Side-chain replacements in a minibinder against an SMP-30/Gluconolactonase/LRE-like protein

The binder covers a surface that runs from the target's N-terminus across several strands and loops, mixing hydrophobic and charged side chains. The target is an SMP-30/Gluconolactonase/LRE-like region domain-containing protein from Pseudomonadota, possibly one domain of it, and the binder has 76 residues. All structures and binding changes here are computed predictions, not observations.

Target sequence: MLSIDQLEFTGRELSRPECVLATRSGHLYTADARGGVAVIYPDGRTCLLAHRTESPWLIPNGIALMPDGTFLLAHLGNTSGGVFQLDGHGALKPFLEEVDGIPLPPTNFVGRDHKGNIWITVSTRQHPRHQAARADVADGFIVRIDEQGARIAAEGLGYTNECVVDPAGKHLFVNETFARRTSRFKLAENGTLTRTRNRHGVRPGRFS

Starting binder: MDEVLFGDDMTEDEFEEVMELAQEAKDLIVEELGIPKEDLSISHLSKNPDTNTITALIAISSPKIQQIVRVTKKLN

Predicted starting complex, target first:
Amino acid sequence: MLSIDQLEFTGRELSRPECVLATRSGHLYTADARGGVAVIYPDGRTCLLAHRTESPWLIPNGIALMPDGTFLLAHLGNTSGGVFQLDGHGALKPFLEEVDGIPLPPTNFVGRDHKGNIWITVSTRQHPRHQAARADVADGFIVRIDEQGARIAAEGLGYTNECVVDPAGKHLFVNETFARRTSRFKLAENGTLTRTRNRHGVRPGRFS
Amino acid sequence: MDEVLFGDDMTEDEFEEVMELAQEAKDLIVEELGIPKEDLSISHLSKNPDTNTITALIAISSPKIQQIVRVTKKLN
Repeated sequence: MLSIDQLEFTGRELSRPECVLATRSGHLYTADARGGVAVIYPDGRTCLLAHRTESPWLIPNGIALMPDGTFLLAHLGNTSGGVFQLDGHGALKPFLEEVDGIPLPPTNFVGRDHKGNIWITVSTRQHPRHQAARADVADGFIVRIDEQGARIAAEGLGYTNECVVDPAGKHLFVNETFARRTSRFKLAENGTLTRTRNRHGVRPGRFS
Repeated sequence: MDEVLFGDDMTEDEFEEVMELAQEAKDLIVEELGIPKEDLSISHLSKNPDTNTITALIAISSPKIQQIVRVTKKLN
């Protein structure tokens, strides 16, 4: 039975931590509302890697670590979104600002699966975003980026949050915050998503 | 370069085990610290093959506490 003293609390002076990543070396990385990524070292020391700018605007939510050591950050702006790439020096550049001819709305999540595909979620197309804080709104969508480029891979979701591909690479699970469900999709080798029955032998609770 | 721990080395049983660990940790944080479960999120589930351990990370975004909780379990 788990006890409280088996839980390790870490991270100092964090600001709205989201989408934590753990690495083989023991580092943790999390979104930070100061416009970047908080780096948590194995000893608990914390550093901020933020967009180096005099006019901060980035509102990070989901983050992903790229093979070259840069981060992708989902911009959950008030009116605009996108995914941006932050290097170790605080320089920021666009990674994805539109898909299928549509400028990205405020963007919730970005993640990289074990095959290197990029998954991006857009919570809602509503503007302002709080209008989608209802169970009956279902205009969120999922973007996939692979060798063939970026495309909308699924839509009709109720306030799309984080998503994860299962260990076998056969399913994608996505949390829909205001629909209060986790949707499951069968994931084909070509990246096609087909919605299936919600939940089976995998029980992915809240994972954002 | 450092690399993110994914769940690609986990079996279905190991994935269920780390999910159970994460949920148990969330329940404990709610019970012992009085933090509403709405302020908790399971942010990361992974296996470290070098140490044969599973890890769950829970983000706390509460007015009083903004920290990461790590809970790790050795596999048999």

Each round makes replacements in the binder and compares the result with the baseline, the best design so far.

Round 1. We begin with p.Gln66Tyr/p.Arg70Tyr. Binder Gln66 hydrogen-bonds to the backbone of target Arg16, while binder Arg70 forms a salt bridge and a backbone hydrogen bond with target Glu8. The variant's predicted engagement with the target remains steady, and the baseline stays. Tyr66 lies along target Leu14 through Pro17, and Tyr70 keeps the backbone bond and adds another hydrogen bond to Glu8. These contacts may offset the lost polar ones.

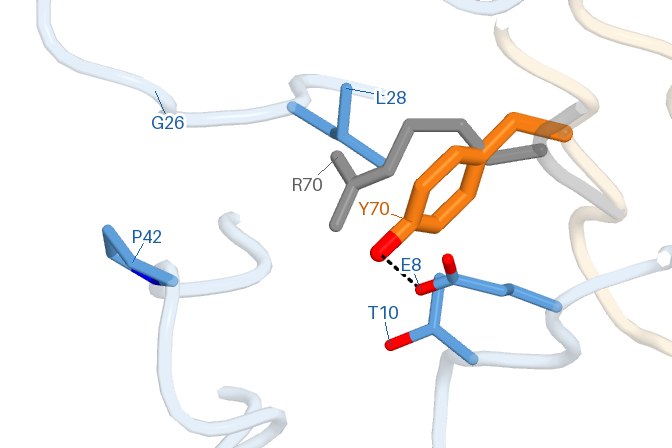
Close-up of p.Arg70Tyr with target Glu8 and Thr10, showing the old side chain in gray, the new in orange and target residues in blue. These views use one predicted model apiece and draw its polar contacts as dashes; a bond that most other predictions lack is treated as absent in the text.

Round 2. In p.Leu28Val/p.Ser61Ala, the original leucine rests against target Leu2, Ser3 and Ile4, and the serine grazes target Arg16 through Glu18. The predicted binding call is no change, so neither is kept. Val28 meets target Leu2, Ile4 and Leu7, and Ala61 touches target Arg16. A smaller hydrophobic residue apparently suffices for this nonpolar patch.

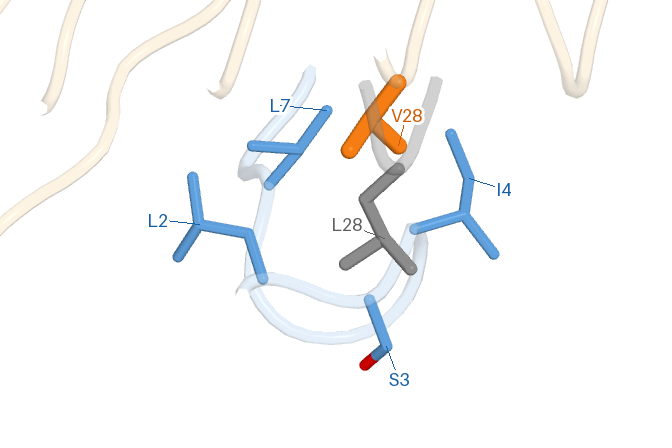
The p.Leu28Val site with target Leu2, Ser3, Ile4 and Leu7.

Round 3. Next comes p.Ser41Arg/p.Ile68Tyr. Binder Ser41 has no stable partner, while binder Ile68, in the third strand, pairs with the backbone of target Thr10 and contacts Leu14, Pro17 and Val20. The pair has no appreciable effect on modelled binding, and the baseline stands. Arg41 finds no partner either. Tyr68 keeps the isoleucine's contacts, reaches target Thr30 and hydrogen-bonds to the Pro17 backbone, suggesting room for a ring but little reward.

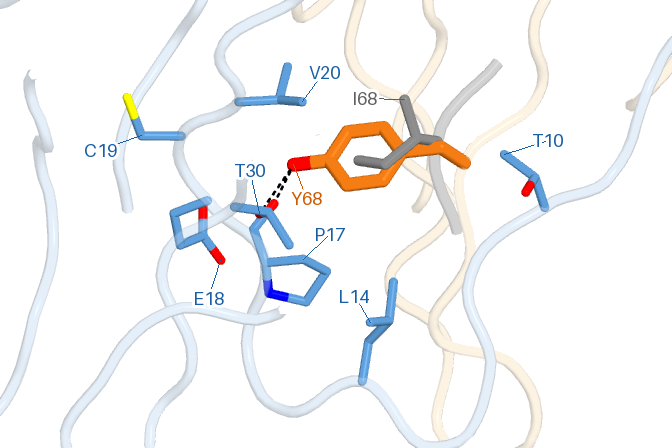
The p.Ile68Tyr site with target Thr10, Leu14, Pro17, Val20 and Thr30.

Round 4. With p.Phe6Gln/p.Ser41Asn, we replace a loop phenylalanine lying against target Asp113 and His114, along with the unengaged serine. Affinity is estimated to be close to that of the baseline, which is retained. Gln6 only brushes the target, whereas Asn41 hydrogen-bonds to target Glu18. Either the effects cancel or neither matters much.

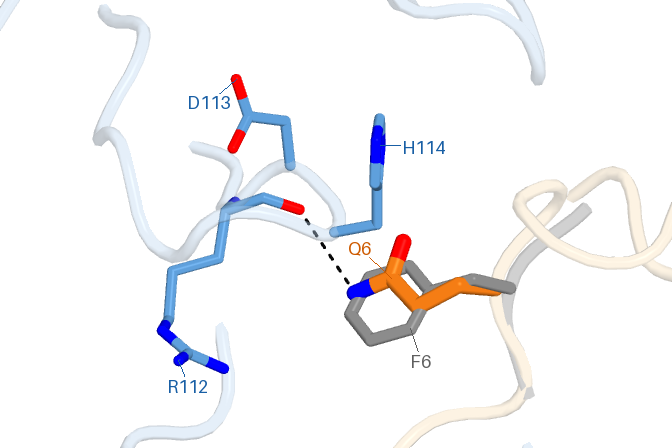
The p.Phe6Gln site with target Arg112, Asp113 and His114.

Round 5. The replacements p.Leu21Tyr/p.Val69Leu alter a helix residue touching target Leu2 and a strand residue touching target Leu7 and Phe9. The predicted binding outlook is negative, and both are dropped. The new residues keep those partners, and Leu69 adds target Glu8, but binder Val71 loses target Leu7. Larger side chains may disturb a snug fit, though the contacts do not identify a culprit.

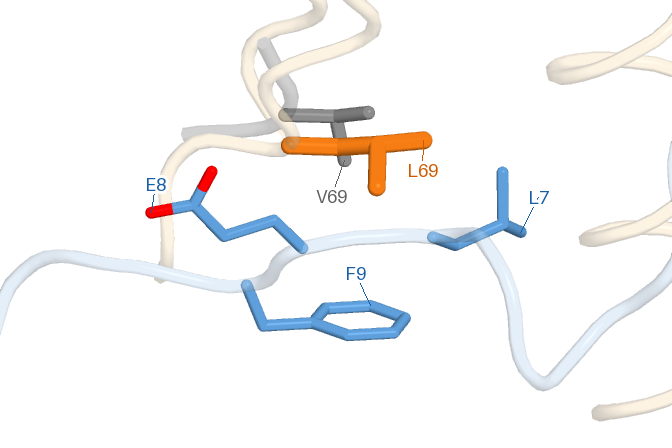
The p.Val69Leu site with target Leu7, Glu8 and Phe9.

Round 6. Consider p.Glu3Gln/p.Gly7Asn. Binder Glu3 makes a backbone hydrogen bond and a salt bridge with target Arg24, and binder Gly7 scarcely reaches target Pro167. In the model the pair seems to help binding, and it becomes the baseline. Gln3 keeps the backbone bond without the salt bridge. Asn7 hydrogen-bonds to the backbone of target Val165 and rests on Pro167, while binder Glu12 gains a bond to the backbone of target Ala168. Better anchoring of the loop is plausible, but neither replacement is tested alone.

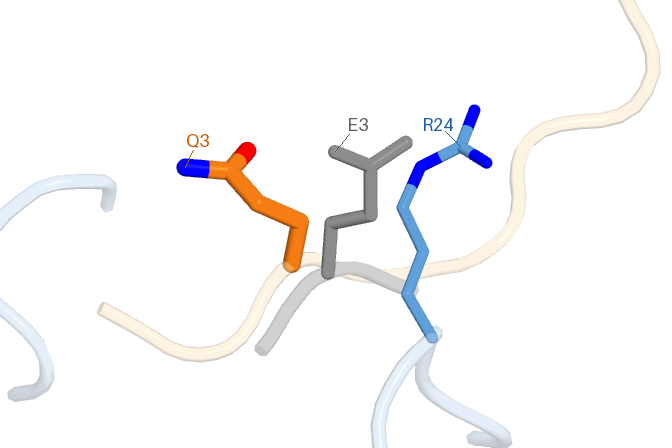
The p.Glu3Gln site with target Arg24.

Round 7. We turn to p.Leu5Met/p.Phe15Leu. Binder Leu5 pairs with the backbone of target Ala22 and lies along Thr23 and Arg24, while binder Phe15 covers target Asp166 and Pro167. Predicted engagement fades, so the baseline holds. Met5 retains only Arg24, Leu15 has no lasting contact, and binder Asp2 loses its hold on target Thr23. Shape probably matters at one or both sites, since both remain hydrophobic.

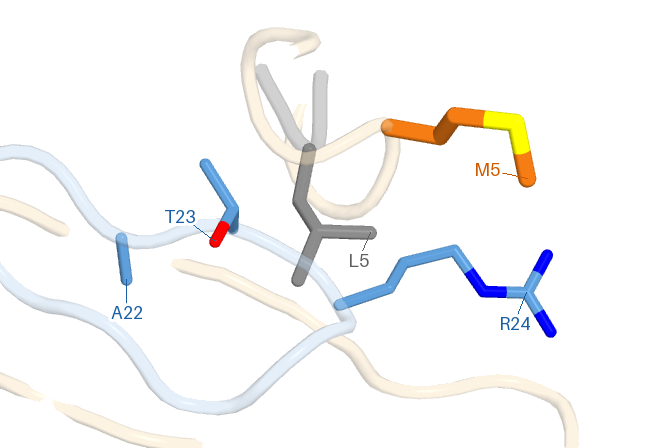
The p.Leu5Met site with target Ala22, Thr23 and Arg24.

Round 8. In p.Ala25Glu/p.Ser43Glu, the helix alanine lightly touches target Leu2 and Leu7, and the loop serine contacts target Cys19 and hydrogen-bonds to the Val20 backbone. The computed call is a large loss of binding, and the pair is discarded. The binder shifts, and its Asp2 loses hydrogen bonds to target Thr23 and Ser25. Both glutamates find backbone hydrogen bonds, but Glu25 brings charge against target Leu7, and Glu43 approaches the like-charged target Glu18. Either could be costly.

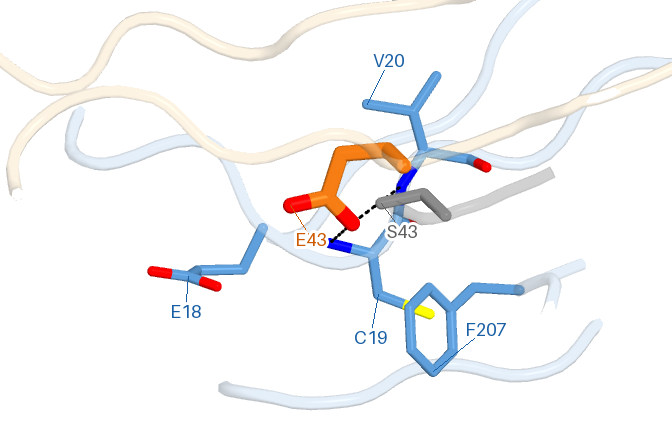
The p.Ser43Glu site with target Glu18, Cys19, Val20 and Phe207.

Round 9. The pair p.Gln3Asp/p.Leu45Met changes the glutamine bonded to the backbone of target Arg24 and a strand leucine with no regular partner. It improves predicted binding and becomes the baseline, with Asn7 carried along. Asp3 keeps the backbone bond and forms a salt bridge with target Arg112, while Met45 just grazes target Val164. The earlier glutamate paired with Arg24 instead, so placement of the charge may matter, although a contribution from Met45 cannot be excluded.

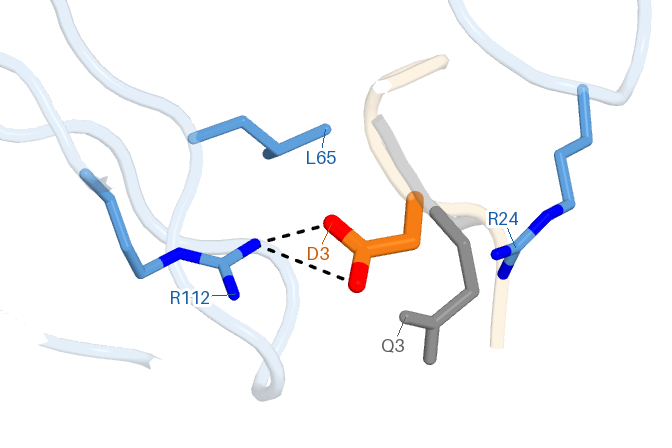
The p.Gln3Asp site with target Arg24, Leu65 and Arg112.

Round 10. Now take p.Leu28Ser/p.Ser61Leu. Binder Leu28 contacts target Leu2, Ser3, Ile4 and Leu7, and binder Ser61 touches target Arg16. Estimated affinity is far lower than that of the baseline, which stays. Ser28 trades hydrophobic contact for hydrogen bonds to the target backbone, and Leu61 spreads across target Arg16 through Glu18. Since valine and alanine are tolerated at these respective positions, lost nonpolar cover at 28, excess bulk at 61, or both may be responsible.

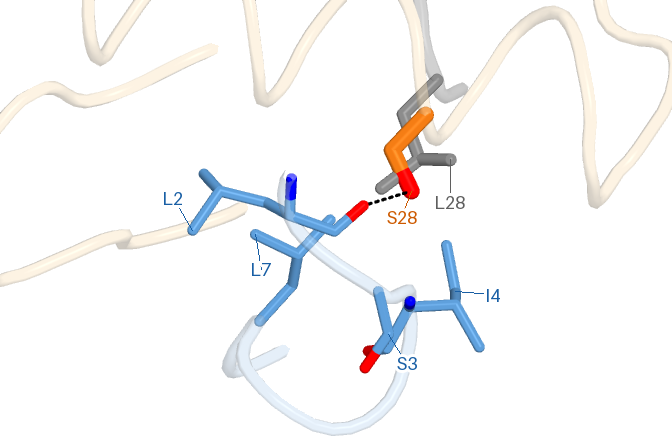
The p.Leu28Ser site with target Leu2, Ser3, Ile4 and Leu7.

Round 11. In p.Leu40Ile/p.Gln67Val, the loop leucine has no persistent contact, and the strand glutamine hydrogen-bonds to the backbone of target Gly11. The modelled binding outlook is neutral, and neither is adopted. Binder Ile40 remains unengaged, while Val67 settles against target Phe9 and Thr10. Nonpolar contact may compensate for the missing bond.

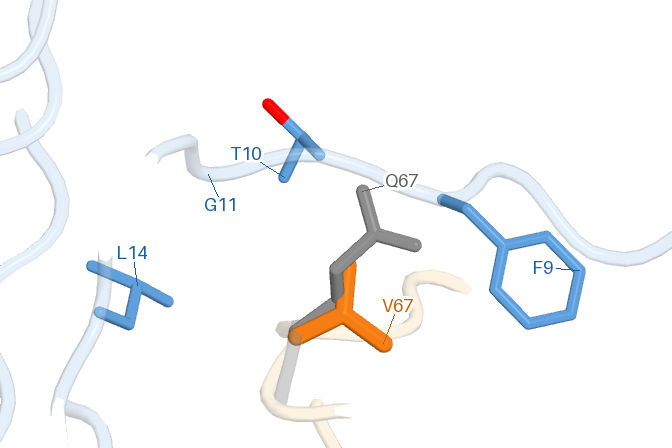
The p.Gln67Val site with target Phe9, Thr10 and Gly11.

Round 12. With p.Ile29Val/p.Leu40Ile, we shorten a helix residue touching target Leu7 and revisit the unengaged loop leucine. The pair seems binding-neutral in the model, leaving the baseline in place. Val29 only skims Leu7, and binder Ile40 again has no partner. This suggests some slack at the helix contact.

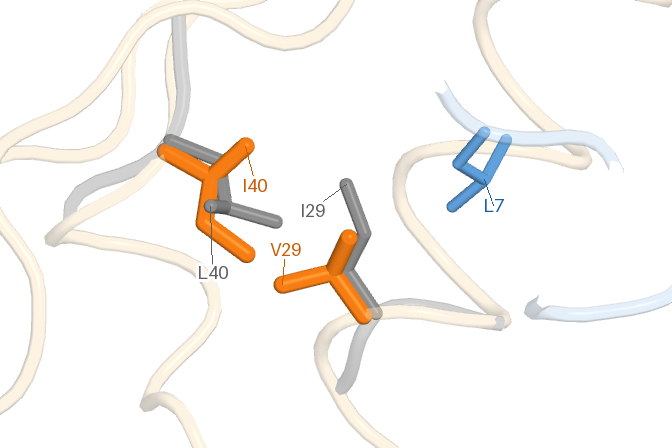
Close-up of p.Ile29Val/p.Leu40Ile with target Leu7.

Round 13. Next is p.Leu5Gly/p.Glu12Asp. Binder Leu5 pairs with the backbone of target Ala22, and binder Glu12 hydrogen-bonds to that of target Ala168, near the like-charged Asp166. Engagement is expected to fade, and the pair is set aside. Gly5 loses its contacts, and binder Asp3 loses target Arg24 and Arg112. Asp12 gives up the hydrogen bond yet remains near Asp166. As in round 7, replacing Leu5 accompanies a loosened N-terminal loop, suggesting that leucine helps position it.

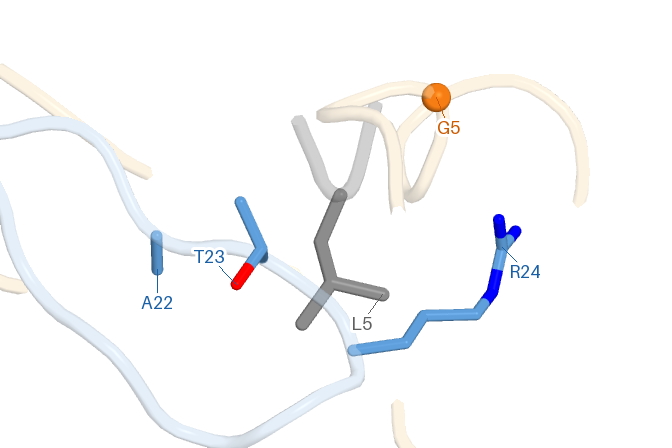
The p.Leu5Gly site with target Ala22, Thr23 and Arg24.

Round 14. The replacements p.Asp8Ser/p.Glu20Ser remove acidic groups from a loop residue touching target His114 and a helix residue without a stable partner. The computed binding call is no change, so the baseline continues. Ser8 still touches His114, and Ser20 stays free. Neither charge appears essential.

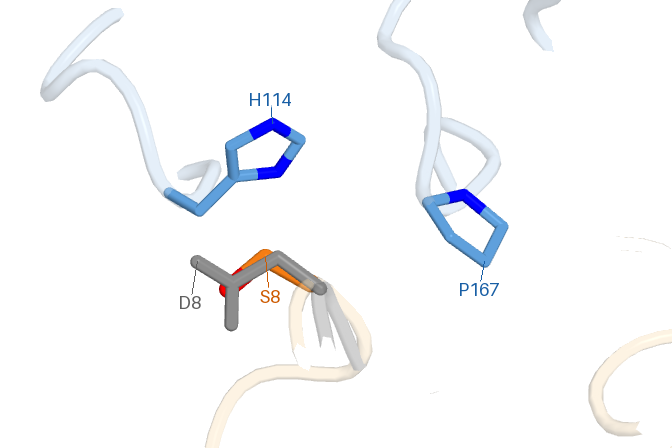
The p.Asp8Ser site with target His114 and Pro167.

Round 15. In p.Lys37Leu/p.Ser41Pro, the lysine sits near the like-charged target Arg180, and the serine brushes target Glu18, Cys19 and Ser208. The pair has little effect on predicted binding and is not kept. Leu37 removes the possible repulsion, and Pro41 meets target Glu18. Binder Ile42 gains a backbone bond to Glu18 as binder Ser43 loses its bond to target Val20, perhaps an even exchange.

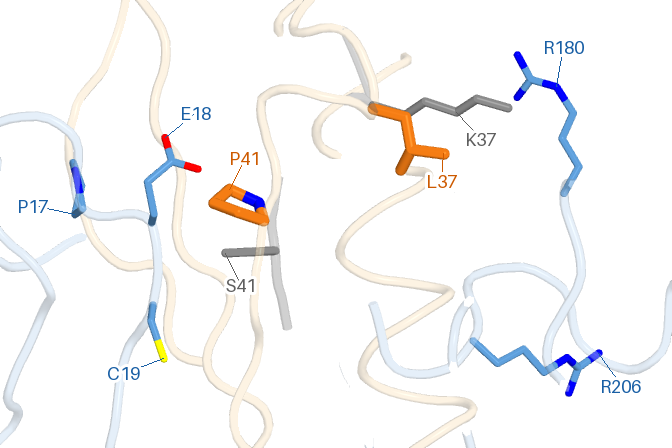
Close-up of p.Lys37Leu/p.Ser41Pro with target Glu18, Cys19 and Arg180.

Round 16. With p.Asp8Glu/p.Glu20Asp, we lengthen the residue beside target His114 and shorten the unengaged helix residue. Estimated affinity is close to that of the baseline, which remains. Glu8 keeps the His114 contact and Asp20 makes none, so length seems unimportant at either site.

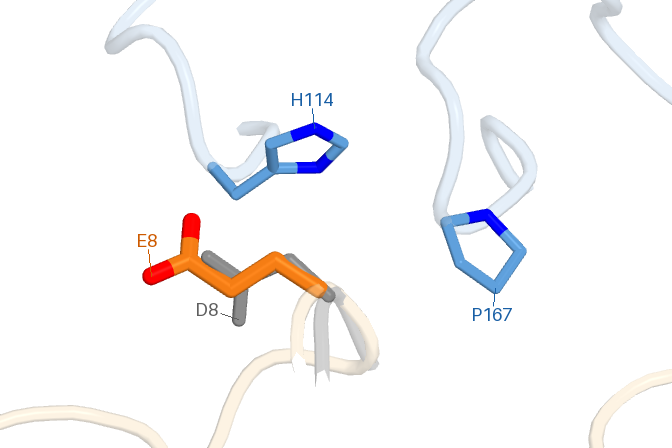
The p.Asp8Glu site with target His114 and Pro167.

Round 17. The pair p.Asp8Glu/p.Ala25Lys changes the aspartate beside target His114 and the alanine grazing target Leu2 and Leu7. The predicted binding outlook is negative, and the baseline is unchanged. Glu8 keeps its contact, Lys25 presses on target Leu7, and binder Leu21 and Glu24 lose target Leu2. Because Glu8 is tolerated in round 16, suspicion falls on lysine. Together with round 8, this suggests that a long side chain of either charge fits poorly at position 25.

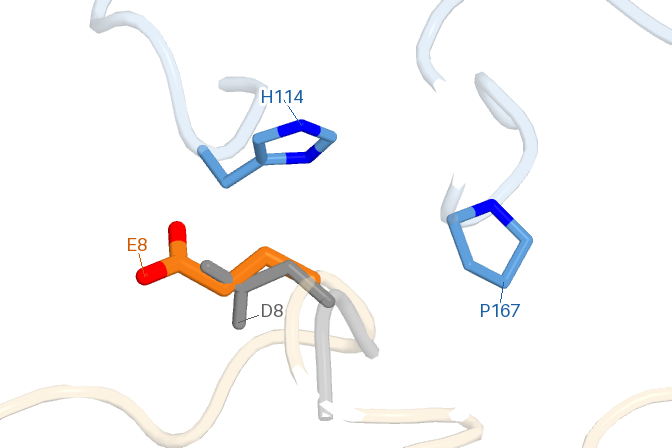
Binder p.Asp8Glu beside target His114 and Pro167.

Round 18. In p.Met10Gln/p.Leu33Ala, the loop methionine rests on target Pro167 and the helix leucine on target Phe9. The pair seems to hurt modelled binding severely and is not carried forward. Neither new residue holds a contact, and the bonds from binder Asp3 to target Arg112 and binder Asn7 to target Val165 disappear. Uncovering these nonpolar rings probably costs hydrophobic burial, though each replacement's share is unknown.

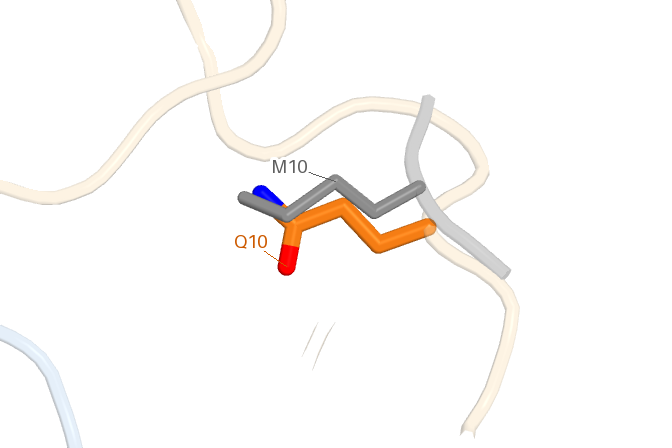
The p.Met10Gln site, with the old binder laid onto the new pose and no target residue close enough to draw.

The best design is that of round 9, carrying p.Glu3Asp/p.Gly7Asn/p.Leu45Met relative to the start. It is predicted to bind better than the starting design, with a confidently modelled interface.

Final binder: MDDVLFNDDMTEDEFEEVMELAQEAKDLIVEELGIPKEDLSISHMSKNPDTNTITALIAISSPKIQQIVRVTKKLN

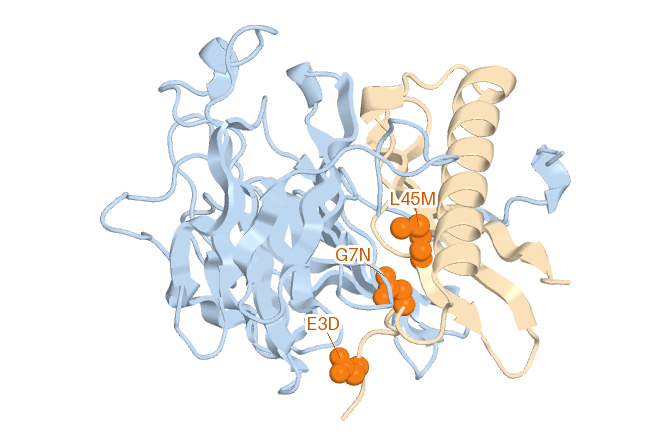
The whole final complex, with the target pale blue, the binder pale orange and side chains that differ from the start as orange spheres.

What does this target want from a binder? With the caution that replacements come in pairs, the predictions favor an anchored N-terminal loop: aspartate at binder position 3 for target Arg112, leucine at 5 along target Ala22 through Arg24, and asparagine at 7 for the backbone of target Val165. They favor hydrophobic cover from binder Met10 and Phe15 over target Pro167, leucine or valine at 28 against target Leu2 and Ile4, and binder Leu33 against target Phe9. The third strand pairs with the backbone of target Glu8 and Thr10, and accepts tyrosine at 68 or 70 in the combinations tried.

Small residues are favored at binder positions 25, 43 and 61, while 8, 20, 40 and 41 tolerate the alternatives tried. The predictions argue against long charged side chains at 25, an acid at 43 near target Glu18, and stripping nonpolar cover from target Leu2, Ile4, Phe9 or Pro167.